The target is a lipocalin / cytosolic fatty-acid binding protein from an arthropod, possibly one domain of a longer chain. Its site poses a mixed chemical problem. Strand residues such as Ile11, Leu13, Leu55, Met60 and Phe81 offer greasy surface, while Glu14, Asp16, Asp83, Glu85 and Arg103 put charge close by, and loop residues such as Gly15 offer little but backbone. A binder has to cover the grease without stranding charge or wasting the polar edge.

The binder is an antibody Fv, with heavy chain HC and light chain LC. Residues are numbered sequentially along each chain shown. Structures and outcomes are computed, not measured: each change in binding reflects how a structure prediction model rates that variant's interface.

Target: MGNAATPTVEITLEGDTYAMKTITAFKTTEIKFKLGEEFEETTADGRVVKSTVTLDGNKMTHSQVGDKEKKEKDSVLLREFTDTEMLMECKVDDIVSKRVYKRQD

Starting design, the first parent: VH: EVKLQESGGGLVQPGGSLKLSCATSGFDINKYDLYWVRQTPEKRLEWVAYIGVLAFLRYYPDTVKGRFTISRDNAKNTLYLQMSRLKSEDTAMYYCARAGPNREMAYWGQGTTVTVSS VL: DIVLTQSPSSLSASLGDTITITCHASQNVKDFLSWYQQKPGNIPKLLIYKASNLHTGVPSRFSGSGSGTGFTLTISSLQPEDIATYYCQQHNSFPWTFGGGTKLEIK

Backbone model:
């Protein structure tokens, strides 16, 4: 399950800090965060946003607040984890995109 | 009241397999990190498996990686450890444990004994 | 792997004494270190989490301190029920590891 063109996502944990890498053929990006603590990140489309990641059971909410002075939009990434896959939904205003990532054993 | 109870241990020959179960009550199993820890006959404690709240996160030490698999069944409130290609070094008392808020092993089961002997 | 070295490996003390047990980590584990007590014939039980916080129900004569690589468990006013083996454990870095244990006997 999952798209063959889908980037690889690796999640690791050290202490209470998560590291999430996204690996494509051309680049690797990484964010590091503690749950519930705001951090700065640069999105794939180049926005510098203030982000917060929270968990409710197996559901991860990743909020990205855009720079209002540049009129950059907010986005929310919803990730639901099962034993075999991660379902990701990205919301910007009323536009929703979805991806399915398959866990690699 | 938080309870954990292991079962499925026993005597097995080298190369054999066992599946341990950990029946839980008093909490939702999908809301906590969970562990398997073993205590050798020499009384050393060794962590052997971890499954996170994010079930995507599963970790094993190199000594058991590829041979042990942690899993859970949320509907049955049960944690499992599938063990294969068992070695004499795997002889131990096996405990399941539930994490506290800081991933400490706050609640332990009573243990089930696995003996790997020819 | 982060090696946790406990000192001493065993000790014998008198009722009412104050004793200390140390745990040295081979790498920085911040404050992600826990202490466990295992009385003879019993299962391990959590005493201290995050280096210095007492778990619910643990008597105040137990205390923990330290950060980084050096940690101490202190037991004051030793009681007969404190006969046990004490283990430290780190969960900062994979793989999670335990110390070798400190066996406490009371004269």
């Amino acid at each position: 399950m999952g798209n063959a063109a889908t980037p690889t996502v690796e999640i690791t944990l050290e202490g209470d800090t998560y590291a999430m890498k996204t690996i494509t053929a051309f680049k690797t990006t990484e964010i590091k965060f503690k749950l519930g603590e705001e951090f700065e990140e640069t999105t794939a489309d180049g926005r510098v946003v203030k982000s917060t990641v929270t968990l409710d059971g197996n559901k991860m909410t990743h909020s990205q607040v855009g720079d209002k002075e540049k009129k950059e939009k907010d986005s929310v990434l919803l990730r639901e984890f099962t034993d075999t896959e991660m379902l990701m939904e990205c919301k910007v205003d009323d536009i929703v995109s979805k991806r399915v990532y398959k866990r690699q054993d | 009241e938080v309870k954990l109870q292991e079962s499925g241990g026993g005597l097995v020959q080298p190369g054999g397999s066992l599946k341990l179960s950990c029946a839980t009550s008093g909490f939702d199993i999908n809301k906590y990190d969970l562990y398997w820890v073993r205590q050798t006959p020499e009384k050393r404690l060794e962590w052997v498996a971890y499954i996170g709240v994010l079930a995507f996160l599963r970790y094993y030490p190199d000594t058991v990686k590829g041979r042990f698999t942690i899993s859970r069944d949320n509907a049955k409130n049960t944690l499992y450890l599938q063990m294969s290609r068992l070695k004499s070094e795997d002889t131990a008392m096996y405990y399941c444990a539930r994490a506290g808020p800081n991933r400490e092993m706050a609640y332990w089961g009573q243990g089930t004994t696995v003996t790997v002997s020819s | 792997d982060i090696v946790l070295t406990q000192s001493p490996s065993s000790l014998s003390a008198s009722l009412g004494d104050t004793i200390t047990i140390t745990c040295h980590a081979s790498q920085n584990v911040k404050d992600f270190l826990s202490w466990y007590q295992q009385k003879p014939g019993n299962i391990p039980k959590l005493l201290i989490y995050k280096a210095s916080n007492l778990h619910t129900g643990v008597p105040s004569r137990f205390s923990g301190s330290g950060s980084g690589t050096g940690f101490t468990l202190t037991i004051s006013s030793l009681q007969p029920e404190d006969i046990a083996t004490y283990y430290c454990q780190q969960h900062n870095s994979f793989p999670w590891t335990f110390g070798g244990g400190t066996k406490l006997e009371i004269k």

In this parent, HC CDR-H2 covers most of the greasy surface, HC Arg103 reaches Leu13, Gly15 and Tyr18 of the target, and LC meets the loop at Gly15 and Asp16.

## Candidate 1: HC A55S, L57R, R58D

In the parent, HC Leu57 packs against target Ile11 and Tyr18. HC Arg58 hydrogen-bonds to the backbone of Asp83 but sits near target Arg103, a like charge. HC Ala55 only grazes Thr82 and Asp83. The triple mutation is predicted to be deleterious, so the parent stays. The binder shifts, neither Arg57 nor Asp58 keeps a steady contact, and HC Phe56 loses Phe81. A likely factor is the loss of greasy contact at 57, though the three changes cannot be separated.

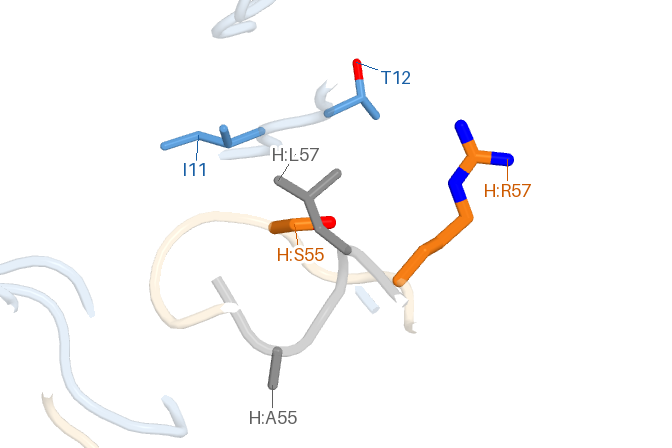
HC L57R and A55S near target Ile11 and Thr12, with the old side chains in gray, the new ones in orange and the target in blue; the old binder is laid onto the new pose. Only one of the repeated predictions is pictured each time, with dashes for its possible hydrogen bonds; the text goes by what most predictions agree on, which may be fewer bonds.

## Candidate 2: HC A55K, L57W, R58L

The same three positions change again, from the same parent contacts: a light touch by Ala55, greasy packing by Leu57 and a polar link from Arg58 to Asp83. The calculation strongly disfavors this set, and the parent is kept. The model cannot place the new side chains reliably, so no contacts can be read. Trp57 may simply be too bulky for the space Leu57 fills, but Lys55 and Leu58 could equally share the blame.

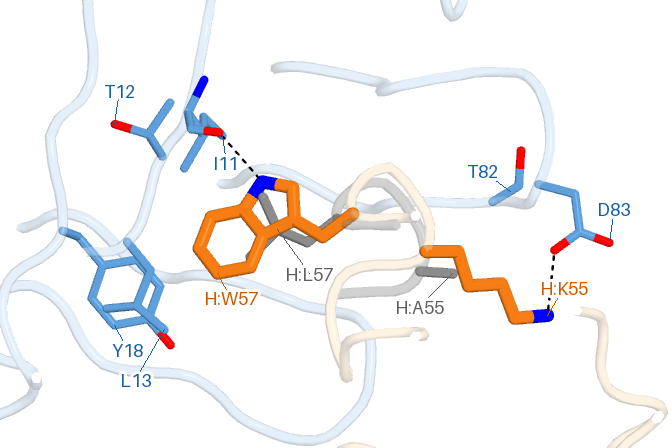
HC L57W and A55K near target Ile11, Thr12, Leu13, Tyr18, Thr82 and Asp83.

## Candidate 3: HC N30D, L57F, Y59F

HC Asn30 grazes target Gly57, Leu57 packs on Ile11 and Tyr18, and Tyr59 lies lightly against Ile11, Thr12 and Leu13. Together the mutations are predicted to destabilize the complex, and the parent is unchanged. Their placement is uncertain too. One possibility is that an aromatic ring at 57 is larger than the site accepts; the contacts cannot confirm it or clear the other two changes.

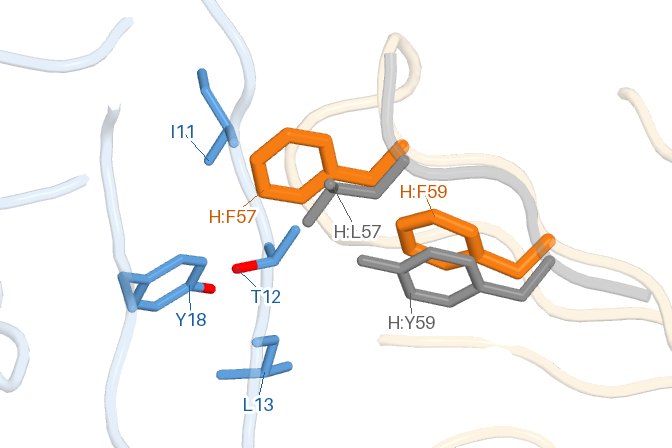
HC L57F and Y59F near target Ile11, Thr12, Leu13 and Tyr18.

## Candidate 4: HC A55S

This mutation tests position 55 alone, where Ala55 makes only slight contact with Thr82 and Asp83. It is predicted to be neutral, and the parent carries on without it. The backbone of Ser55 now hydrogen-bonds to Asn58, and HC Leu54 also packs on Asn58. The small polar side chain appears to be tolerated at this edge.

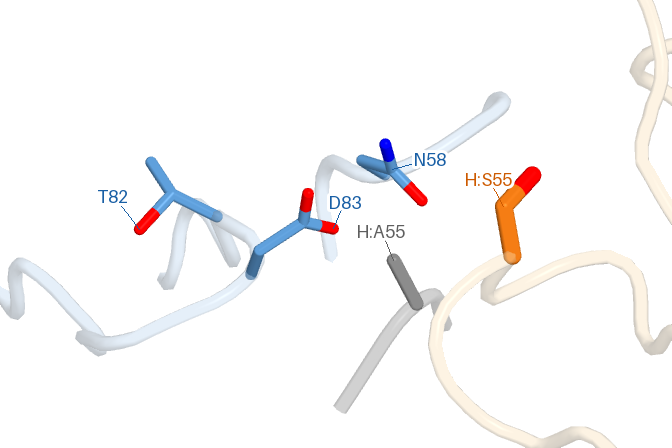
HC A55S near target Asn58, Thr82 and Asp83.

## Candidate 5: HC A55P, F56V, L57I

HC Phe56 packs on target Phe81 and Arg103, between the lightly placed Ala55 and the buried Leu57. Changing all three leaves predicted binding about where it was, so the parent stays. Pro55 packs on Phe81, Val56 touches Ile11, Phe81 and Arg103, and Ile57 keeps both contacts of Leu57. LC Ser93 also gains a hydrogen bond to Glu14. The likely reason is that greasy character is preserved throughout, with Ile close to Leu in size.

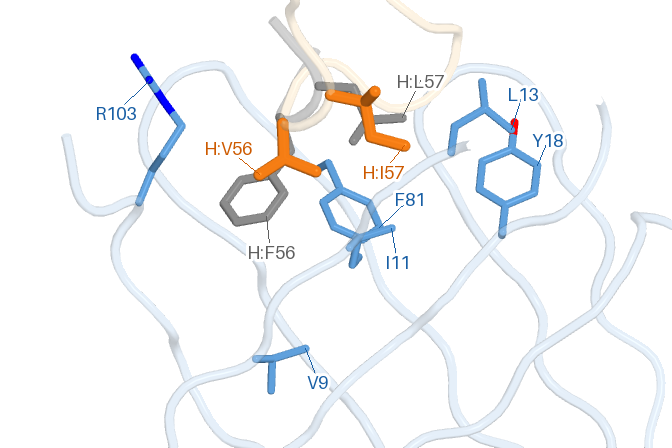
HC F56V and L57I near target Val9, Ile11, Leu13, Tyr18, Phe81 and Arg103.

## Candidate 6: HC L54D

HC Leu54 packs on a greasy cluster of Tyr18, Leu55, Met60 and Phe81, and the mutation puts a negative charge there. Even so, the calculation finds essentially no change, and Leu54 remains in the parent. Asp54 keeps only Phe81. Contacts gained elsewhere may offset the loss: the HC Phe56 backbone hydrogen-bonds to target Arg103, HC Leu57 reaches Leu13, and LC Ser93 bonds to Glu14.

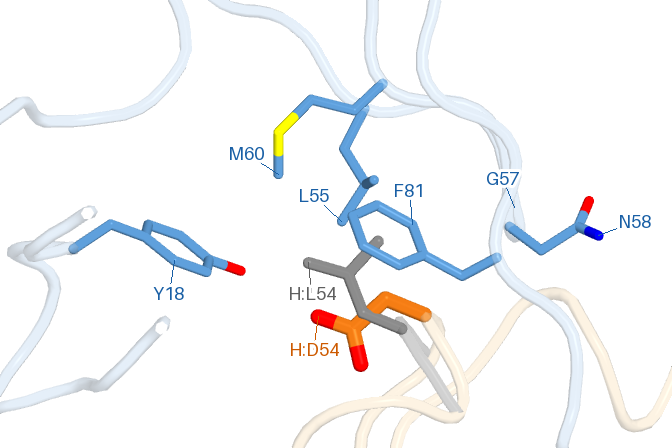
HC L54D near target Tyr18, Leu55, Gly57, Asn58, Met60 and Phe81.

## Candidate 7: LC F32G

LC Phe32 lays its ring against target Gly15 and Asp16, and glycine removes the side chain entirely. The change is predicted to be neutral, so the parent keeps Phe32. Gly32 has no steady contact, but HC Tyr50 now packs on Leu13 and HC Arg103 on Asp16, which may make up for the missing ring.

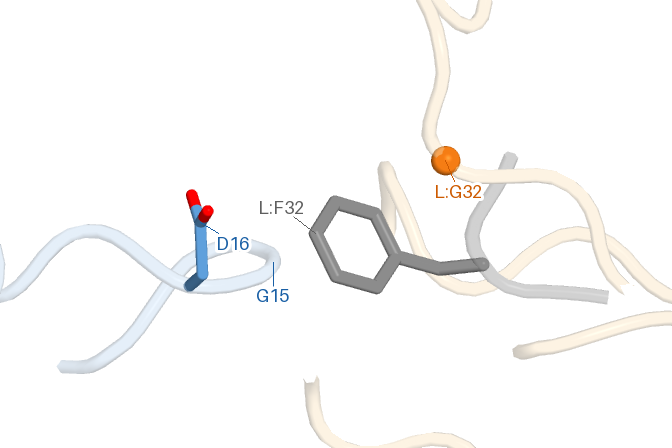
LC F32G near target Gly15 and Asp16.

## Candidate 8: HC Y59L, LC N92D

HC Tyr59 rests lightly on Ile11, Thr12 and Leu13, while LC Asn92 pairs backbone to backbone with target Gly15. Predicted binding is weaker with both mutations, and neither is carried forward. The model gives no dependable position for either new residue. Asp92 does add negative charge near Glu14 and Asp16, a plausible penalty, but Y59L may contribute as much.

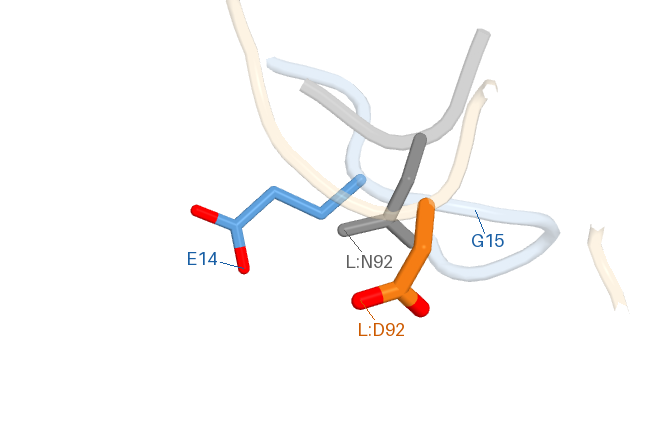
LC N92D near target Glu14 and Gly15.

## Candidate 9: HC V53I

HC Val53 packs on target Gly57, and isoleucine makes the side chain slightly larger. The calculation sees no real difference, so Val53 stays. Ile53 keeps Gly57 and adds Leu55, and LC Ser93 bonds to Glu14. The extra greasy contact may be too small to matter.

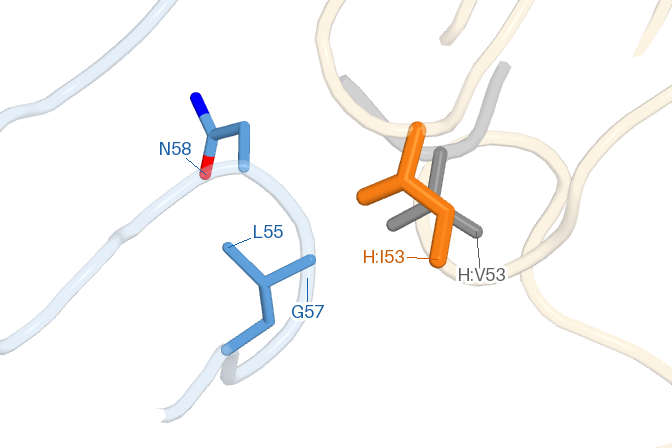
HC V53I near target Leu55, Gly57 and Asn58.

## Candidate 10: LC F94L

LC Phe94 has no steady contact with the target. Replacing it with leucine is predicted to be beneficial, and this candidate becomes the parent. Leu94 packs on target Leu13, which HC Tyr50 now also touches, and the HC Tyr59 side chain hydrogen-bonds to the backbone of Ile11. HC Val53 loses Gly57, and HC Arg103 loses its bond to Tyr18. The smaller aliphatic side chain probably suits Leu13 better than the ring did.

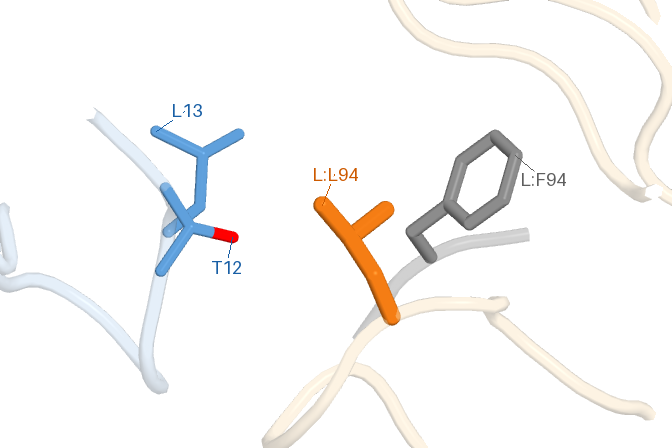
LC F94L near target Thr12 and Leu13.

## Candidate 11: HC A55S

The mutation from candidate 4 returns on the new parent, where Ala55 has no steady contact. This time it is disfavored by the calculation, and Ala55 stays. Ser55 makes no steady contact either, so the contacts do not explain the result. They show only that the effect of this mutation depends on its background.

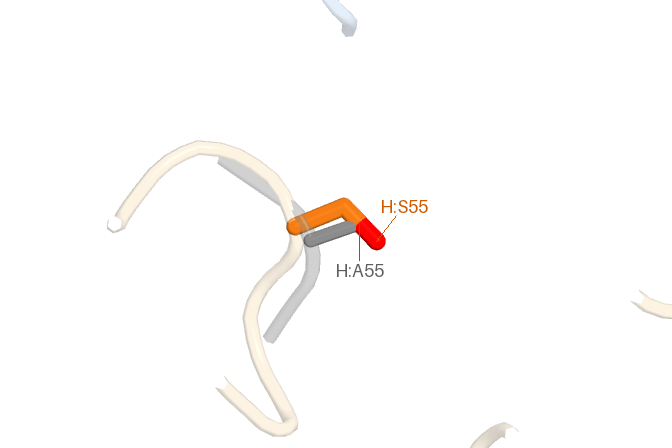
HC A55S, with no target residue close enough to be drawn.

## Candidate 12: HC Y59F, A99G, LC N92Q

In the current parent, the HC Tyr59 side chain hydrogen-bonds to the backbone of Ile11 and packs on Leu13. HC Ala99 has no steady contact, and LC Asn92 keeps its backbone pairing with Gly15. The set is predicted to stabilize the complex, and all three mutations enter the parent. Phe59 gives up the hydrogen bond but still packs on Leu13, Gln92 preserves the pairing, and Gly99 touches nothing. Phe59 may gain by having no hydroxyl to satisfy beside greasy Leu13, but the benefit belongs to the set.

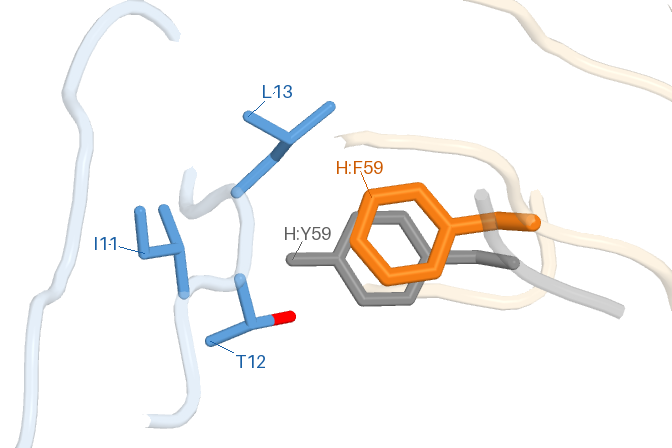
HC Y59F near target Ile11, Thr12 and Leu13.

## Candidate 13: LC W96K

LC Trp96 packs its broad ring on target Leu13, and the mutation swaps it for a flexible, charged chain. Predicted binding is much weaker, and Trp96 is retained. Lys96 finds no steady contact, and HC Arg103 also loses its hydrogen bond to the backbone of Thr17. A positive charge is probably a poor replacement for an aromatic surface against leucine.

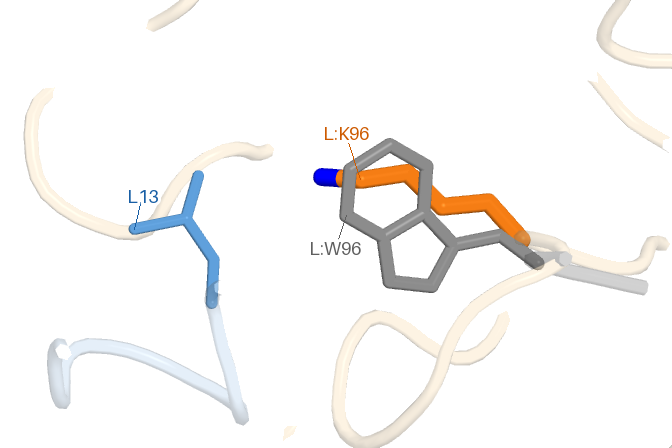
LC W96K near target Leu13.

## Candidate 14: HC R103N

HC Arg103 packs on target Leu13 and Asp16 and hydrogen-bonds to the backbone of Gly15 and Thr17. Shortening it to asparagine is predicted to be deleterious, so the parent keeps arginine. Asn103 holds only the bond to Gly15. The shorter, neutral side chain likely cannot cover the same ground, and it gives up a positive charge near Asp16.

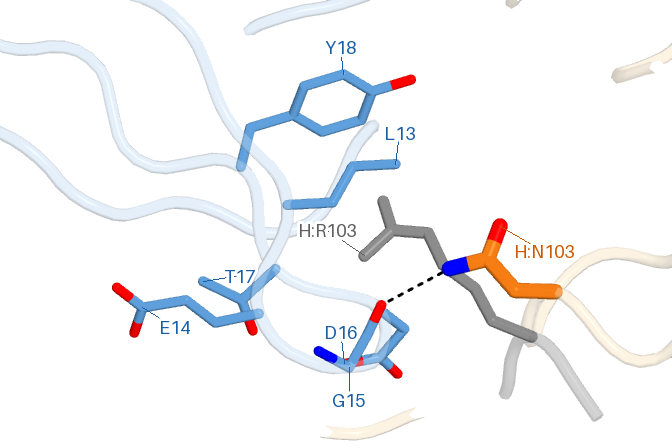
HC R103N near target Leu13, Glu14, Gly15, Asp16, Thr17 and Tyr18.

## Candidate 15: HC A55S, M105P

Neither HC Ala55 nor HC Met105 has a steady contact in the parent. Together the two mutations are favored by the calculation, and both are carried forward. Ser55 just brushes Asp83, and Pro105 touches nothing. Meanwhile HC Arg58 loses its salt bridge with Asp83, and HC Arg103 loses Gly15 and Asp16. The contacts therefore do not account for the gain, and it cannot be assigned to either mutation.

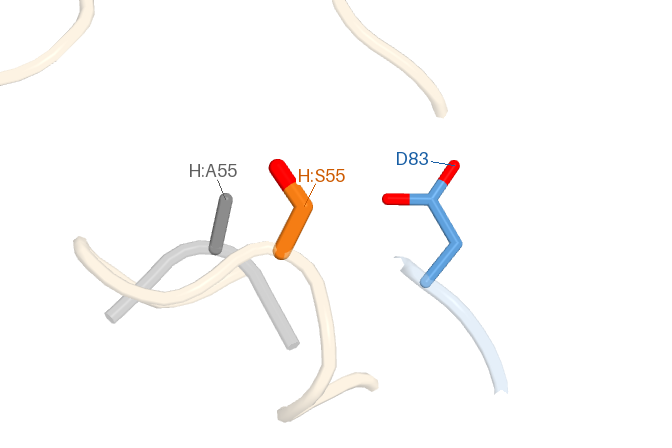
HC A55S near target Asp83.

## The final design

The last candidate is the overall best, predicted to bind far more strongly than the starting design. It carries HC A55S, Y59F, A99G and M105P with LC N92Q and F94L.

Final design: VH: EVKLQESGGGLVQPGGSLKLSCATSGFDINKYDLYWVRQTPEKRLEWVAYIGVLSFLRFYPDTVKGRFTISRDNAKNTLYLQMSRLKSEDTAMYYCARGGPNREPAYWGQGTTVTVSS VL: DIVLTQSPSSLSASLGDTITITCHASQNVKDFLSWYQQKPGNIPKLLIYKASNLHTGVPSRFSGSGSGTGFTLTISSLQPEDIATYYCQQHQSLPWTFGGGTKLEIK

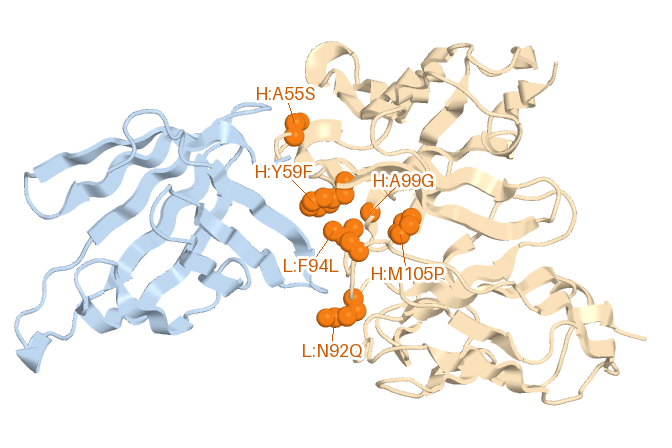
The whole final complex, with the target in pale blue, the binder in pale orange and the side chains that differ from the start as orange spheres.

## What this target wants from a binder

The predictions favor a greasy surface centered on target Leu13. LC Trp96 is its clearest support: a large aromatic works there and lysine does not. LC 94 prefers leucine to phenylalanine. HC 59 accepts phenylalanine in the final design, although Y59F also appears in a disfavored set, so its own effect is open.

HC 57 seems to want a mid-sized aliphatic, leucine or isoleucine. Arginine, tryptophan and phenylalanine all appear there in disfavored sets, never alone. HC 56 packs widely as phenylalanine in the final design, yet valine is tolerated in a neutral set. HC 53 and 54 are more forgiving, as is LC 32, where even glycine is neutral.

At the polar edge, HC Arg103 is worth keeping: a long, positive side chain suits the acidic loop better than asparagine. HC Arg58 reaches the backbone of Asp83, and both sets that replace it are disfavored, though neither isolates it. LC 92 pairs through its backbone, so a neutral amide side chain looks safer than aspartate, again with the evidence shared among mutations.

The main things to avoid are charge against Leu13 and, more tentatively, bulk at HC 57. HC 55 calls for caution of another kind: serine there is neutral, disfavored or part of a favored pair depending on the background, so it deserves retesting whenever the parent changes.